Side-chain edits in a nanobody designed against a Mikania micrantha protein

The target was a reverse transcriptase RNase H-like domain-containing protein from Mikania micrantha, possibly a single domain of it: MREVQFLGHIVNEKGIHVDPAKVEAIKNWEAPKTPTEVRQFLGLAGYYRRFIEGFSKIAQTLTALTHKGTKYNWTDKQEAAFQLLKQKLCSAPILSLPEGTEDFVVYCDASAQGLGCVLMQRDKVIAYSSRQLRPHEKNYTTHDLELGAVVFALKIWRHYLYGTKCTIYTDHKSLQHIFDQKELNMRQRRWVELLND

The starting nanobody, numbered sequentially along its chain, was: QVQLVETGGGLVQPGGSLKLSCAASGSTSSIESMGWYRQAPGKQRELVATMLTSGATKSEDSVKGRFTISRDNAKNTVYLQMNSLKPEDTAVYYCNAIDSGYDVEEYWGQGTQVTVSS

A model of the two together, with the target as the first chain:
Amino acid sequence: MREVQFLGHIVNEKGIHVDPAKVEAIKNWEAPKTPTEVRQFLGLAGYYRRFIEGFSKIAQTLTALTHKGTKYNWTDKQEAAFQLLKQKLCSAPILSLPEGTEDFVVYCDASAQGLGCVLMQRDKVIAYSSRQLRPHEKNYTTHDLELGAVVFALKIWRHYLYGTKCTIYTDHKSLQHIFDQKELNMRQRRWVELLND
Amino acid sequence: QVQLVETGGGLVQPGGSLKLSCAASGSTSSIESMGWYRQAPGKQRELVATMLTSGATKSEDSVKGRFTISRDNAKNTVYLQMNSLKPEDTAVYYCNAIDSGYDVEEYWGQGTQVTVSS
């Protein structure tokens, strides 16, 4: 089996993989004892967020320890989040290679805990992405949060979706459409303007 | 924290060739994709070609068959090989990277001028 490393990933005929050396380092990582050690762990884990559905939600308990003025308090909640991240990184799925320009699908979801999305092609996962809500987004309606998730997905996967038709699925029916590239660029720009304060 | 540096632009006669390079440095392991864009005087910036982390590539119809995007795995560098250049290819060419690290970040290079003129 031939393997190629590019931009910090292992790529071969089976798909895109987390680097085995990084998996071993994660297995052996001891619970962080300081905010600096938390940042180090989250830095490595965050490099591989595309392999983890809902990464930002799981990481939230740990990122909170790195905030200025926060007392470092490692309880069962922090330990559970730490072990779950390790588990998911060590058992990360192999992501599918994108093929051609057809059959791309984006699923988007939003909640008070964050924005999440998955890029798929022919029922296979190409990538996950997620992020925590910004402070001002916590006051958004459910409708605006779901729009935000779509905008987030279109931004991060612009180069995947370029020159394709894509189908967007979300809980908000008015956002579920099949778009060509030109329409998608116009709608994304308009949606960003609607979300700005 | 991604820095993009374009090189390889210049003046070339119609029918000639150029190879642009975009070297990515910094925290590059979370880059989802890279792309080449161009902007001609008085026109909007347009996408020319893309390279995904998987190595998959796409190019705009107007340059298909003439421009080829490629990569050097060891150097975190993408290239744009431009053949059969026409005066309408004259533009500033920009490299773009989309990073999916902690936050989605978009990075642009400073651009490199390509002029196709007799």

All structures were computed, and every effect on binding is a prediction drawn from them, not a measurement.

The first mutant combined T28S, S29D and S33D in CDR1. Thr28 had grazed target Leu7, Ser29 had rested on target Tyr47, and Ser33 had hydrogen-bonded to target His159. In silico, the mutant greatly underperformed the parent (the best design so far, here the starting one). It could not be placed reliably on the target, and no single edit could be blamed.

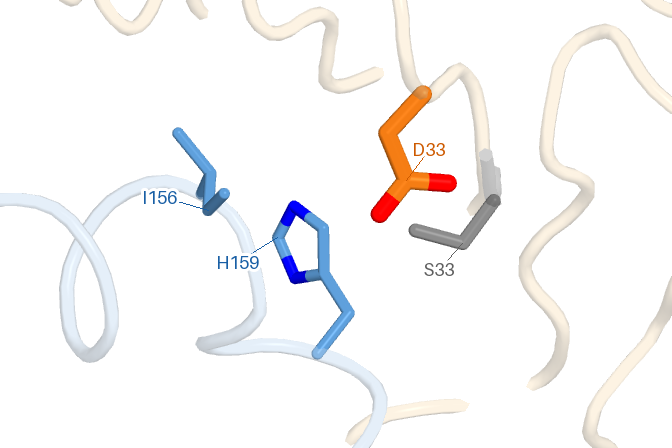
S33D beside target Ile156 and His159, with the old side chain in gray, the new one in orange and target residues in blue. Each close-up shows one of several predicted models, with close polar atoms joined by dashes; the text counts only contacts that most of the models share.

I98T changed a CDR3 isoleucine that lay against target Ile156, Arg158 and His159. This mutant underperformed by a wide margin, and its binding position was uncertain. The smaller, more polar threonine probably could not fill the same space.

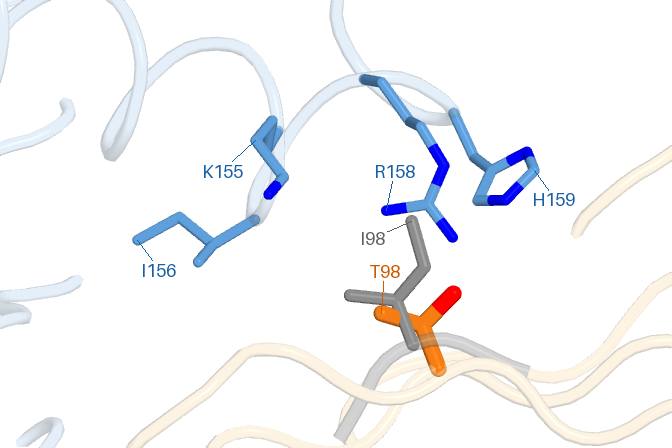
I98T with target Lys155, Ile156, Arg158 and His159.

D103E lengthened a CDR3 aspartate that had no consistent contact with the target. The mutant performed on a par with the parent, which was retained. Glu103 only brushed target Arg49, apparently too lightly to matter.

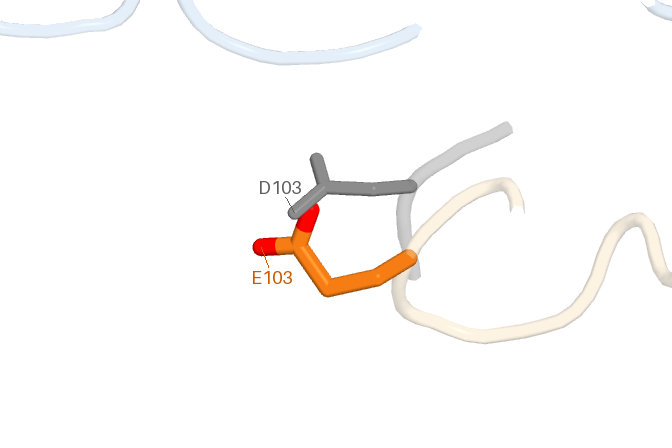
D103E, with no target residue near enough to draw.

In CDR1, I31V shortened an isoleucine whose side chain met target Leu7 and whose backbone hydrogen-bonded to target Arg50. The mutant underperformed in silico and had no dependable pose. Valine may have been too short to maintain the hydrophobic contact.

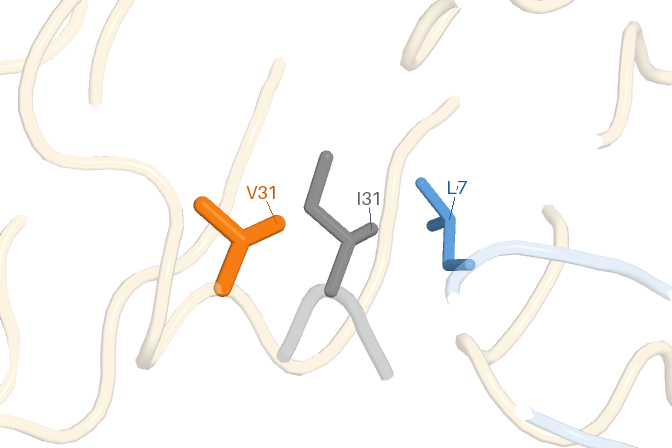
I31V next to target Leu7.

G101E added a side chain where the CDR3 backbone hydrogen-bonded to target Arg49. It underperformed the parent, with no well-defined complex. Although glutamate complements arginine in charge, the loop may have needed glycine's small size or flexibility.

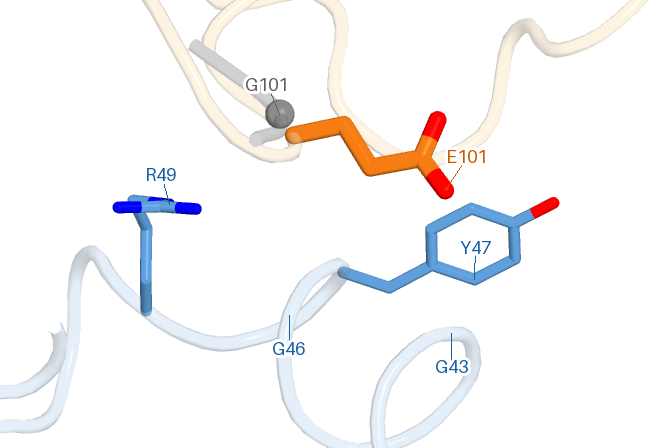
G101E overlaid on the parent's pose, with target Gly43, Gly46, Tyr47 and Arg49.

E106Q neutralized the CDR3 glutamate that formed a salt bridge with target Arg158. The mutant underperformed severely, and its placement became unreliable. Because glutamine is nearly the same size, the missing charge was the likely cause.

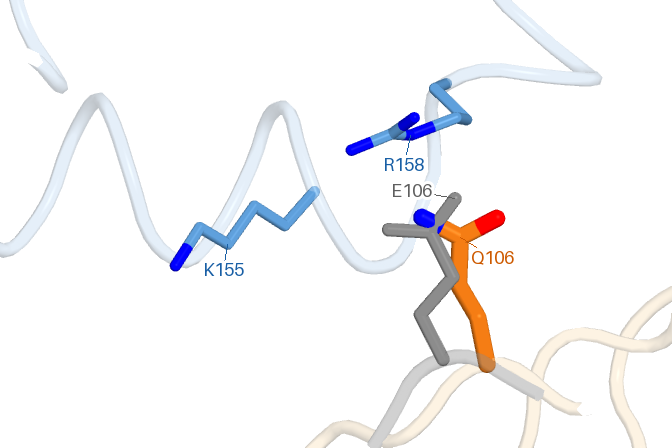
E106Q with target Lys155 and Arg158.

V104G removed a CDR3 side chain that sat against target Phe152, Lys155 and Ile156. The mutant outperformed the parent in silico and took its place. Gly104 only skimmed those three residues, so added packing did not explain the gain. Glycine may instead have let the loop settle with less strain.

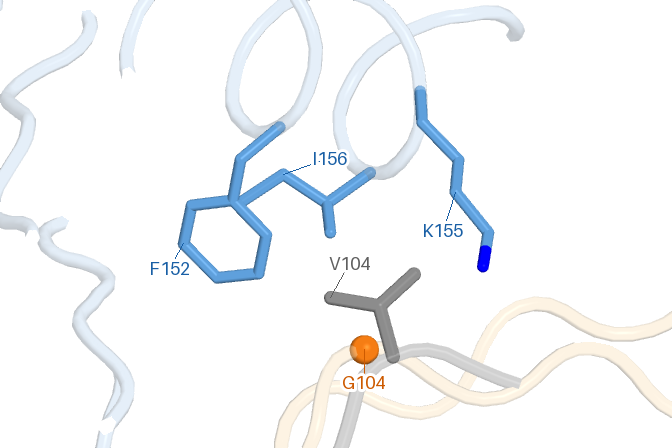
V104G facing target Phe152, Lys155 and Ile156.

S33N enlarged the CDR1 serine that touched and hydrogen-bonded to target His159. It underperformed the parent by far and yielded no trustworthy pose. Asparagine can also form hydrogen bonds, so its bulk or geometry was probably at fault, as may have been true of the earlier aspartate.

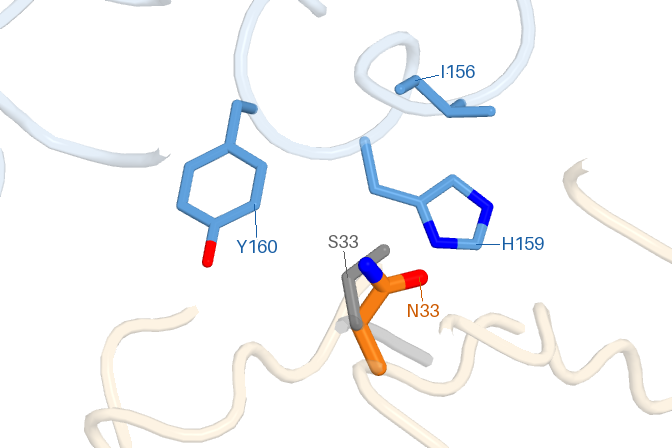
S33N with target Ile156, His159 and Tyr160.

I31T put a polar residue in place of the isoleucine resting on target Leu7. This mutant underperformed. Thr31 scarcely reached Leu7, and packing was also lost between binder Glu32 and target Tyr160 and between binder Asn76 and Leu7. Together with the valine result, this suggested a need for isoleucine's hydrophobic reach.

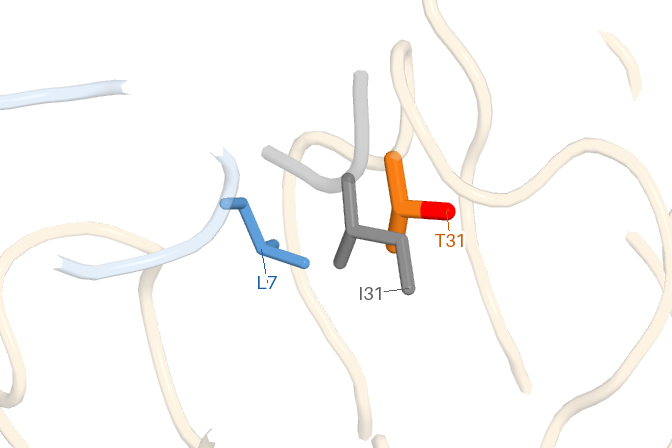
I31T next to target Leu7.

I98T was then made in the Gly104 parent, where Ile98 still contacted target Ile156, Arg158 and His159. The mutant underperformed heavily in silico, again without a credible pose. The isoleucine's packing appeared necessary in both backgrounds.

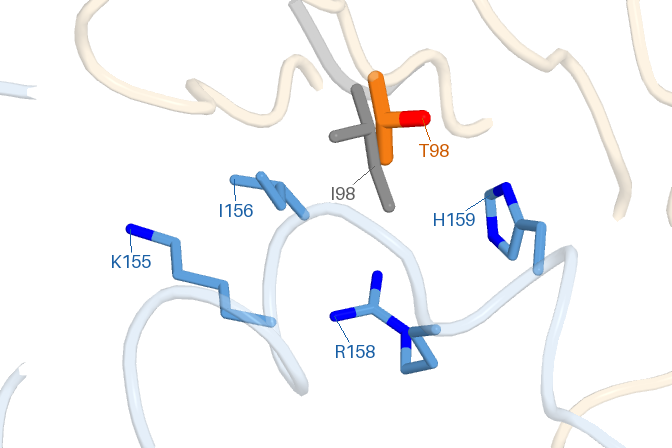
I98T overlaid on the parent's pose, with target Lys155, Ile156, Arg158 and His159.

D103E was also repeated in this parent, in which Asp103 lay against target Arg131. The mutant outperformed the parent and was carried forward. Glu103 showed only a glancing contact with target Arg49, which did not explain the gain. Since the edit had been neutral beside binder Val104, its value may have depended on the neighboring glycine.

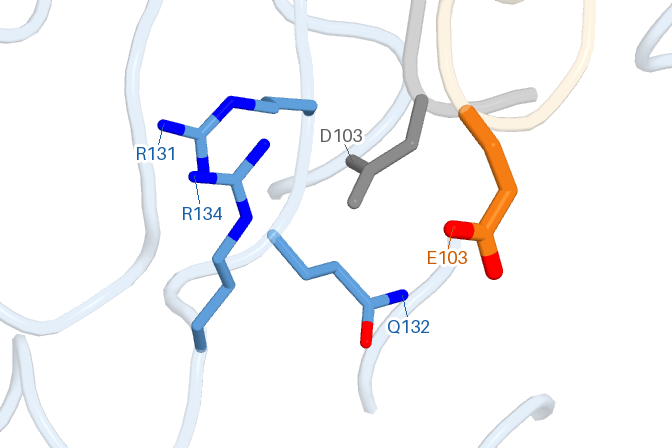
D103E near target Arg131, Gln132 and Arg134.

In CDR2, T53I replaced a threonine that leaned on target His9 and hydrogen-bonded to target Arg50. It outperformed in silico, giving a new parent. Ile53 packed against target Phe6, Leu7 and His9, while binder Glu32 stopped packing on Arg50 and traded a hydrogen bond to target Trp157 for packing against it. Covering the largely hydrophobic patch probably outweighed the threonine's lost hydrogen bond.

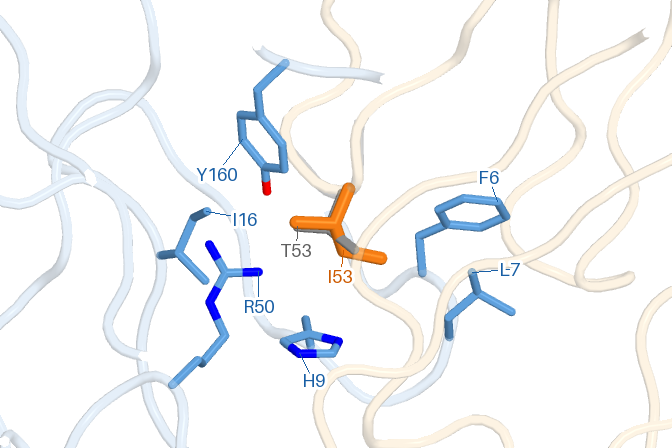
T53I among target Phe6, Leu7, His9, Ile16, Arg50 and Tyr160.

The next mutant carried I31N, S59V and E103W, one in each CDR. Ile31 had packed against target Leu7, Ser59 had grazed target Tyr162, and Glu103 had lightly touched target Arg131 and Arg134. The combination strongly underperformed. Asn31 met target His9 and hydrogen-bonded to the Tyr47 backbone and, through its own backbone, to Arg50. Val59 had no stable partner, and Trp103 lay on target Arg134. Binder Ser27 and Thr28 lost their contacts with target Tyr47 and Leu7, respectively. Losing Ile31 may have contributed, as before, but the effects could not be separated.

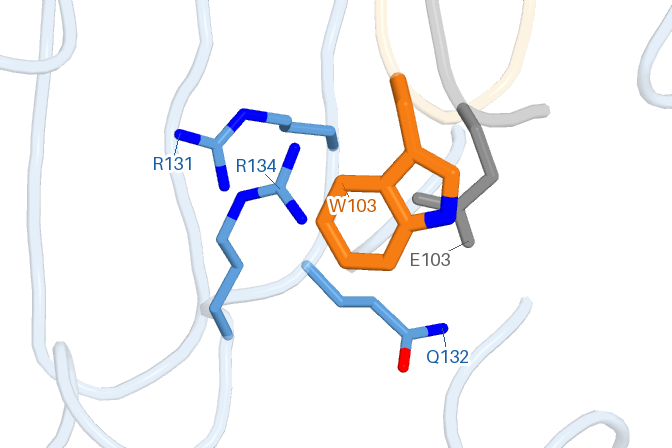
E103W near target Arg131, Gln132 and Arg134.

I31M, E32Y and I53L were made together. Ile31 had contacted target Leu7, and Ile53 target Phe6, Leu7 and His9. Glu32 had formed a salt bridge with target Arg50, hydrogen-bonded to Tyr160 and packed on Trp157 and Tyr160. The mutant drastically underperformed in silico, with no reliable placement. Removing the salt bridge was a plausible cause, though either other edit could have mattered.

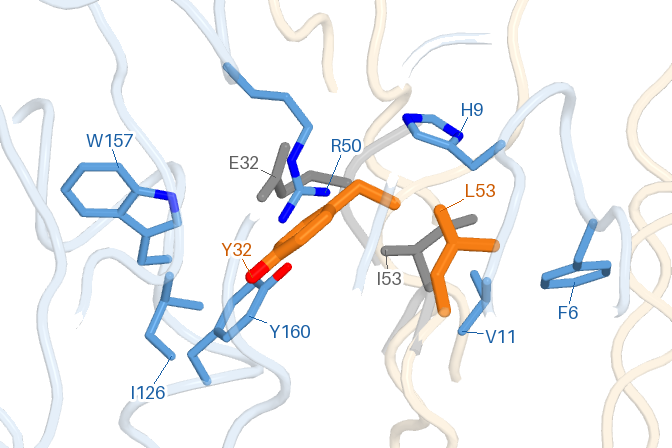
E32Y and I53L overlaid on the parent's pose, with target residues including Phe6, His9, Arg50 and Tyr160.

Another mutant joined S29F and M34T in CDR1 with Y102D in CDR3. Ser29 had touched target Tyr47 and made a backbone hydrogen bond to target His9, Met34 had rested on target Leu7, and Tyr102 had brushed target Arg49. It outperformed the parent, and all three edits were kept. Phe29 and Thr34 only grazed target Tyr47 and His159, respectively, and Asp102 had no lasting contact. Binder Ser30 gained a hydrogen bond to the Tyr47 backbone and Ile53 reached target Ile16 and Arg50, while binder Ser27 and Thr28 lost contacts. The benefit may thus have come indirectly from resettled loops, with no one edit identifiable as its source.

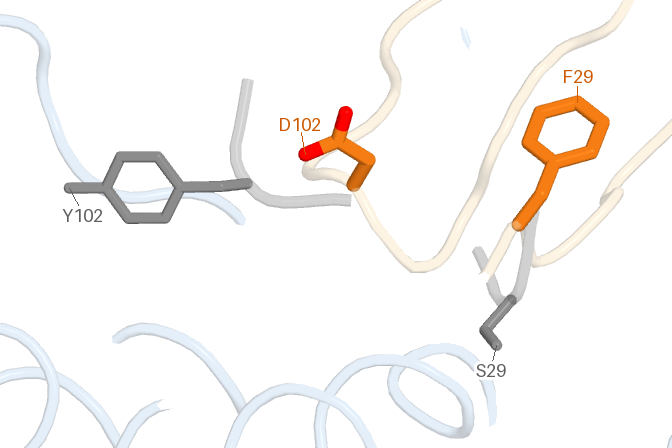
S29F and Y102D, with the parent overlaid on the mutant's pose and no target residue near enough to draw.

L52V shortened a CDR2 leucine lying against target His159 and Tyr160. The mutant roughly matched the parent in silico and was not adopted. Val52 kept both contacts, suggesting that either aliphatic residue sufficed. Binder Lys58 gained a hydrogen bond to the Tyr160 backbone, while Gly101 lost its bond to target Arg49.

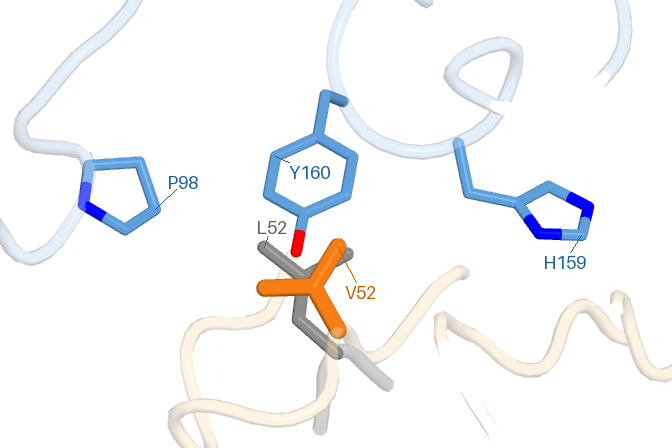
L52V with target Pro98, His159 and Tyr160.

E32W, G35T and G104D each enlarged a side chain. Glu32 had engaged target Arg50 and Tyr160, Gly35 had skimmed target His159, and Gly104 had lain lightly over target Phe152, Lys155 and Ile156. The mutant underperformed by a large margin and could not be positioned with confidence. Loss of the Glu32 salt bridge and crowding at either glycine were all possible reasons.

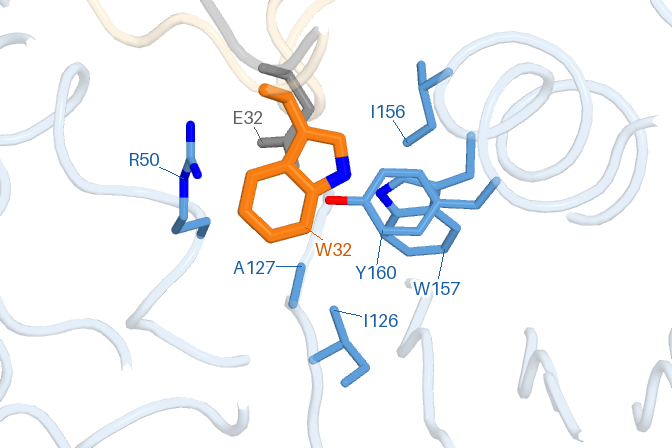
E32W with target residues including Arg50, Ile156, Trp157 and Tyr160.

I53N was combined with two reversions, E103D and G104V. Ile53 had packed on target Phe6, His9, Ile16 and Arg50, Glu103 had lain against target Arg131, and Gly104 had grazed target Phe152, Lys155 and Ile156. In silico, this mutant greatly underperformed. Asn53 kept only a hydrogen bond to Arg50, Asp103 just reached target Arg134, and Val104 had no consistent contact. Binder Ser30 lost its hydrogen bond, although Asp102 gained a salt bridge with target Arg49. The loss was consistent with undoing three earlier gains, in unknown proportions.

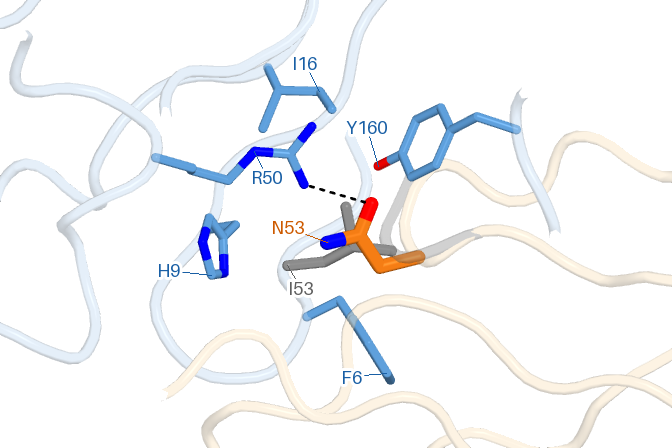
I53N among target Phe6, His9, Ile16, Arg50 and Tyr160.

The best design overall carried S29F, M34T, T53I, Y102D, D103E and V104G. It far outperformed the starting nanobody in silico and had a confidently predicted interface. Its sequence was: QVQLVETGGGLVQPGGSLKLSCAASGSTFSIESTGWYRQAPGKQRELVATMLISGATKSEDSVKGRFTISRDNAKNTVYLQMNSLKPEDTAVYYCNAIDSGDEGEEYWGQGTQVTVSS

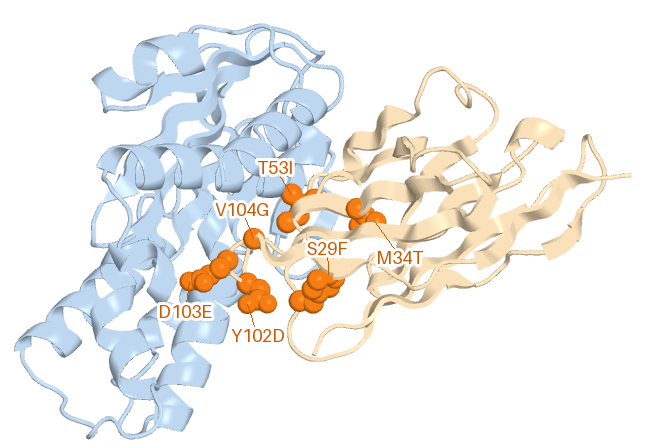
The whole final complex, with the target in pale blue, the binder in pale orange and side chains that differ from the start as orange spheres.

The predictions favored a close fit around target Ile156 to Tyr160, with isoleucine at binder position 98, serine at 33, and leucine or valine at 52. Binder Tyr37 and Asn96 also hydrogen-bonded to target Arg158 and His159, though neither was varied. Target arginines were best met by acids: Glu106 for Arg158 and, on less direct evidence, Glu32 for Arg50. In CDR3, the predictions preferred glycine at 101 and 104, with glutamate at 103 once Gly104 was present.

On the target's Phe6, Leu7, His9 and Ile16 patch, the predictions favored hydrophobic side chains, namely isoleucine at binder position 53 and at 31, although Ile31 was not among the best design's main contacts. They argued against shrinking these isoleucines or Ile98, making them polar, enlarging Ser33, adding side chains at the two CDR3 glycines, or removing the charges paired with target Arg50 and Arg158.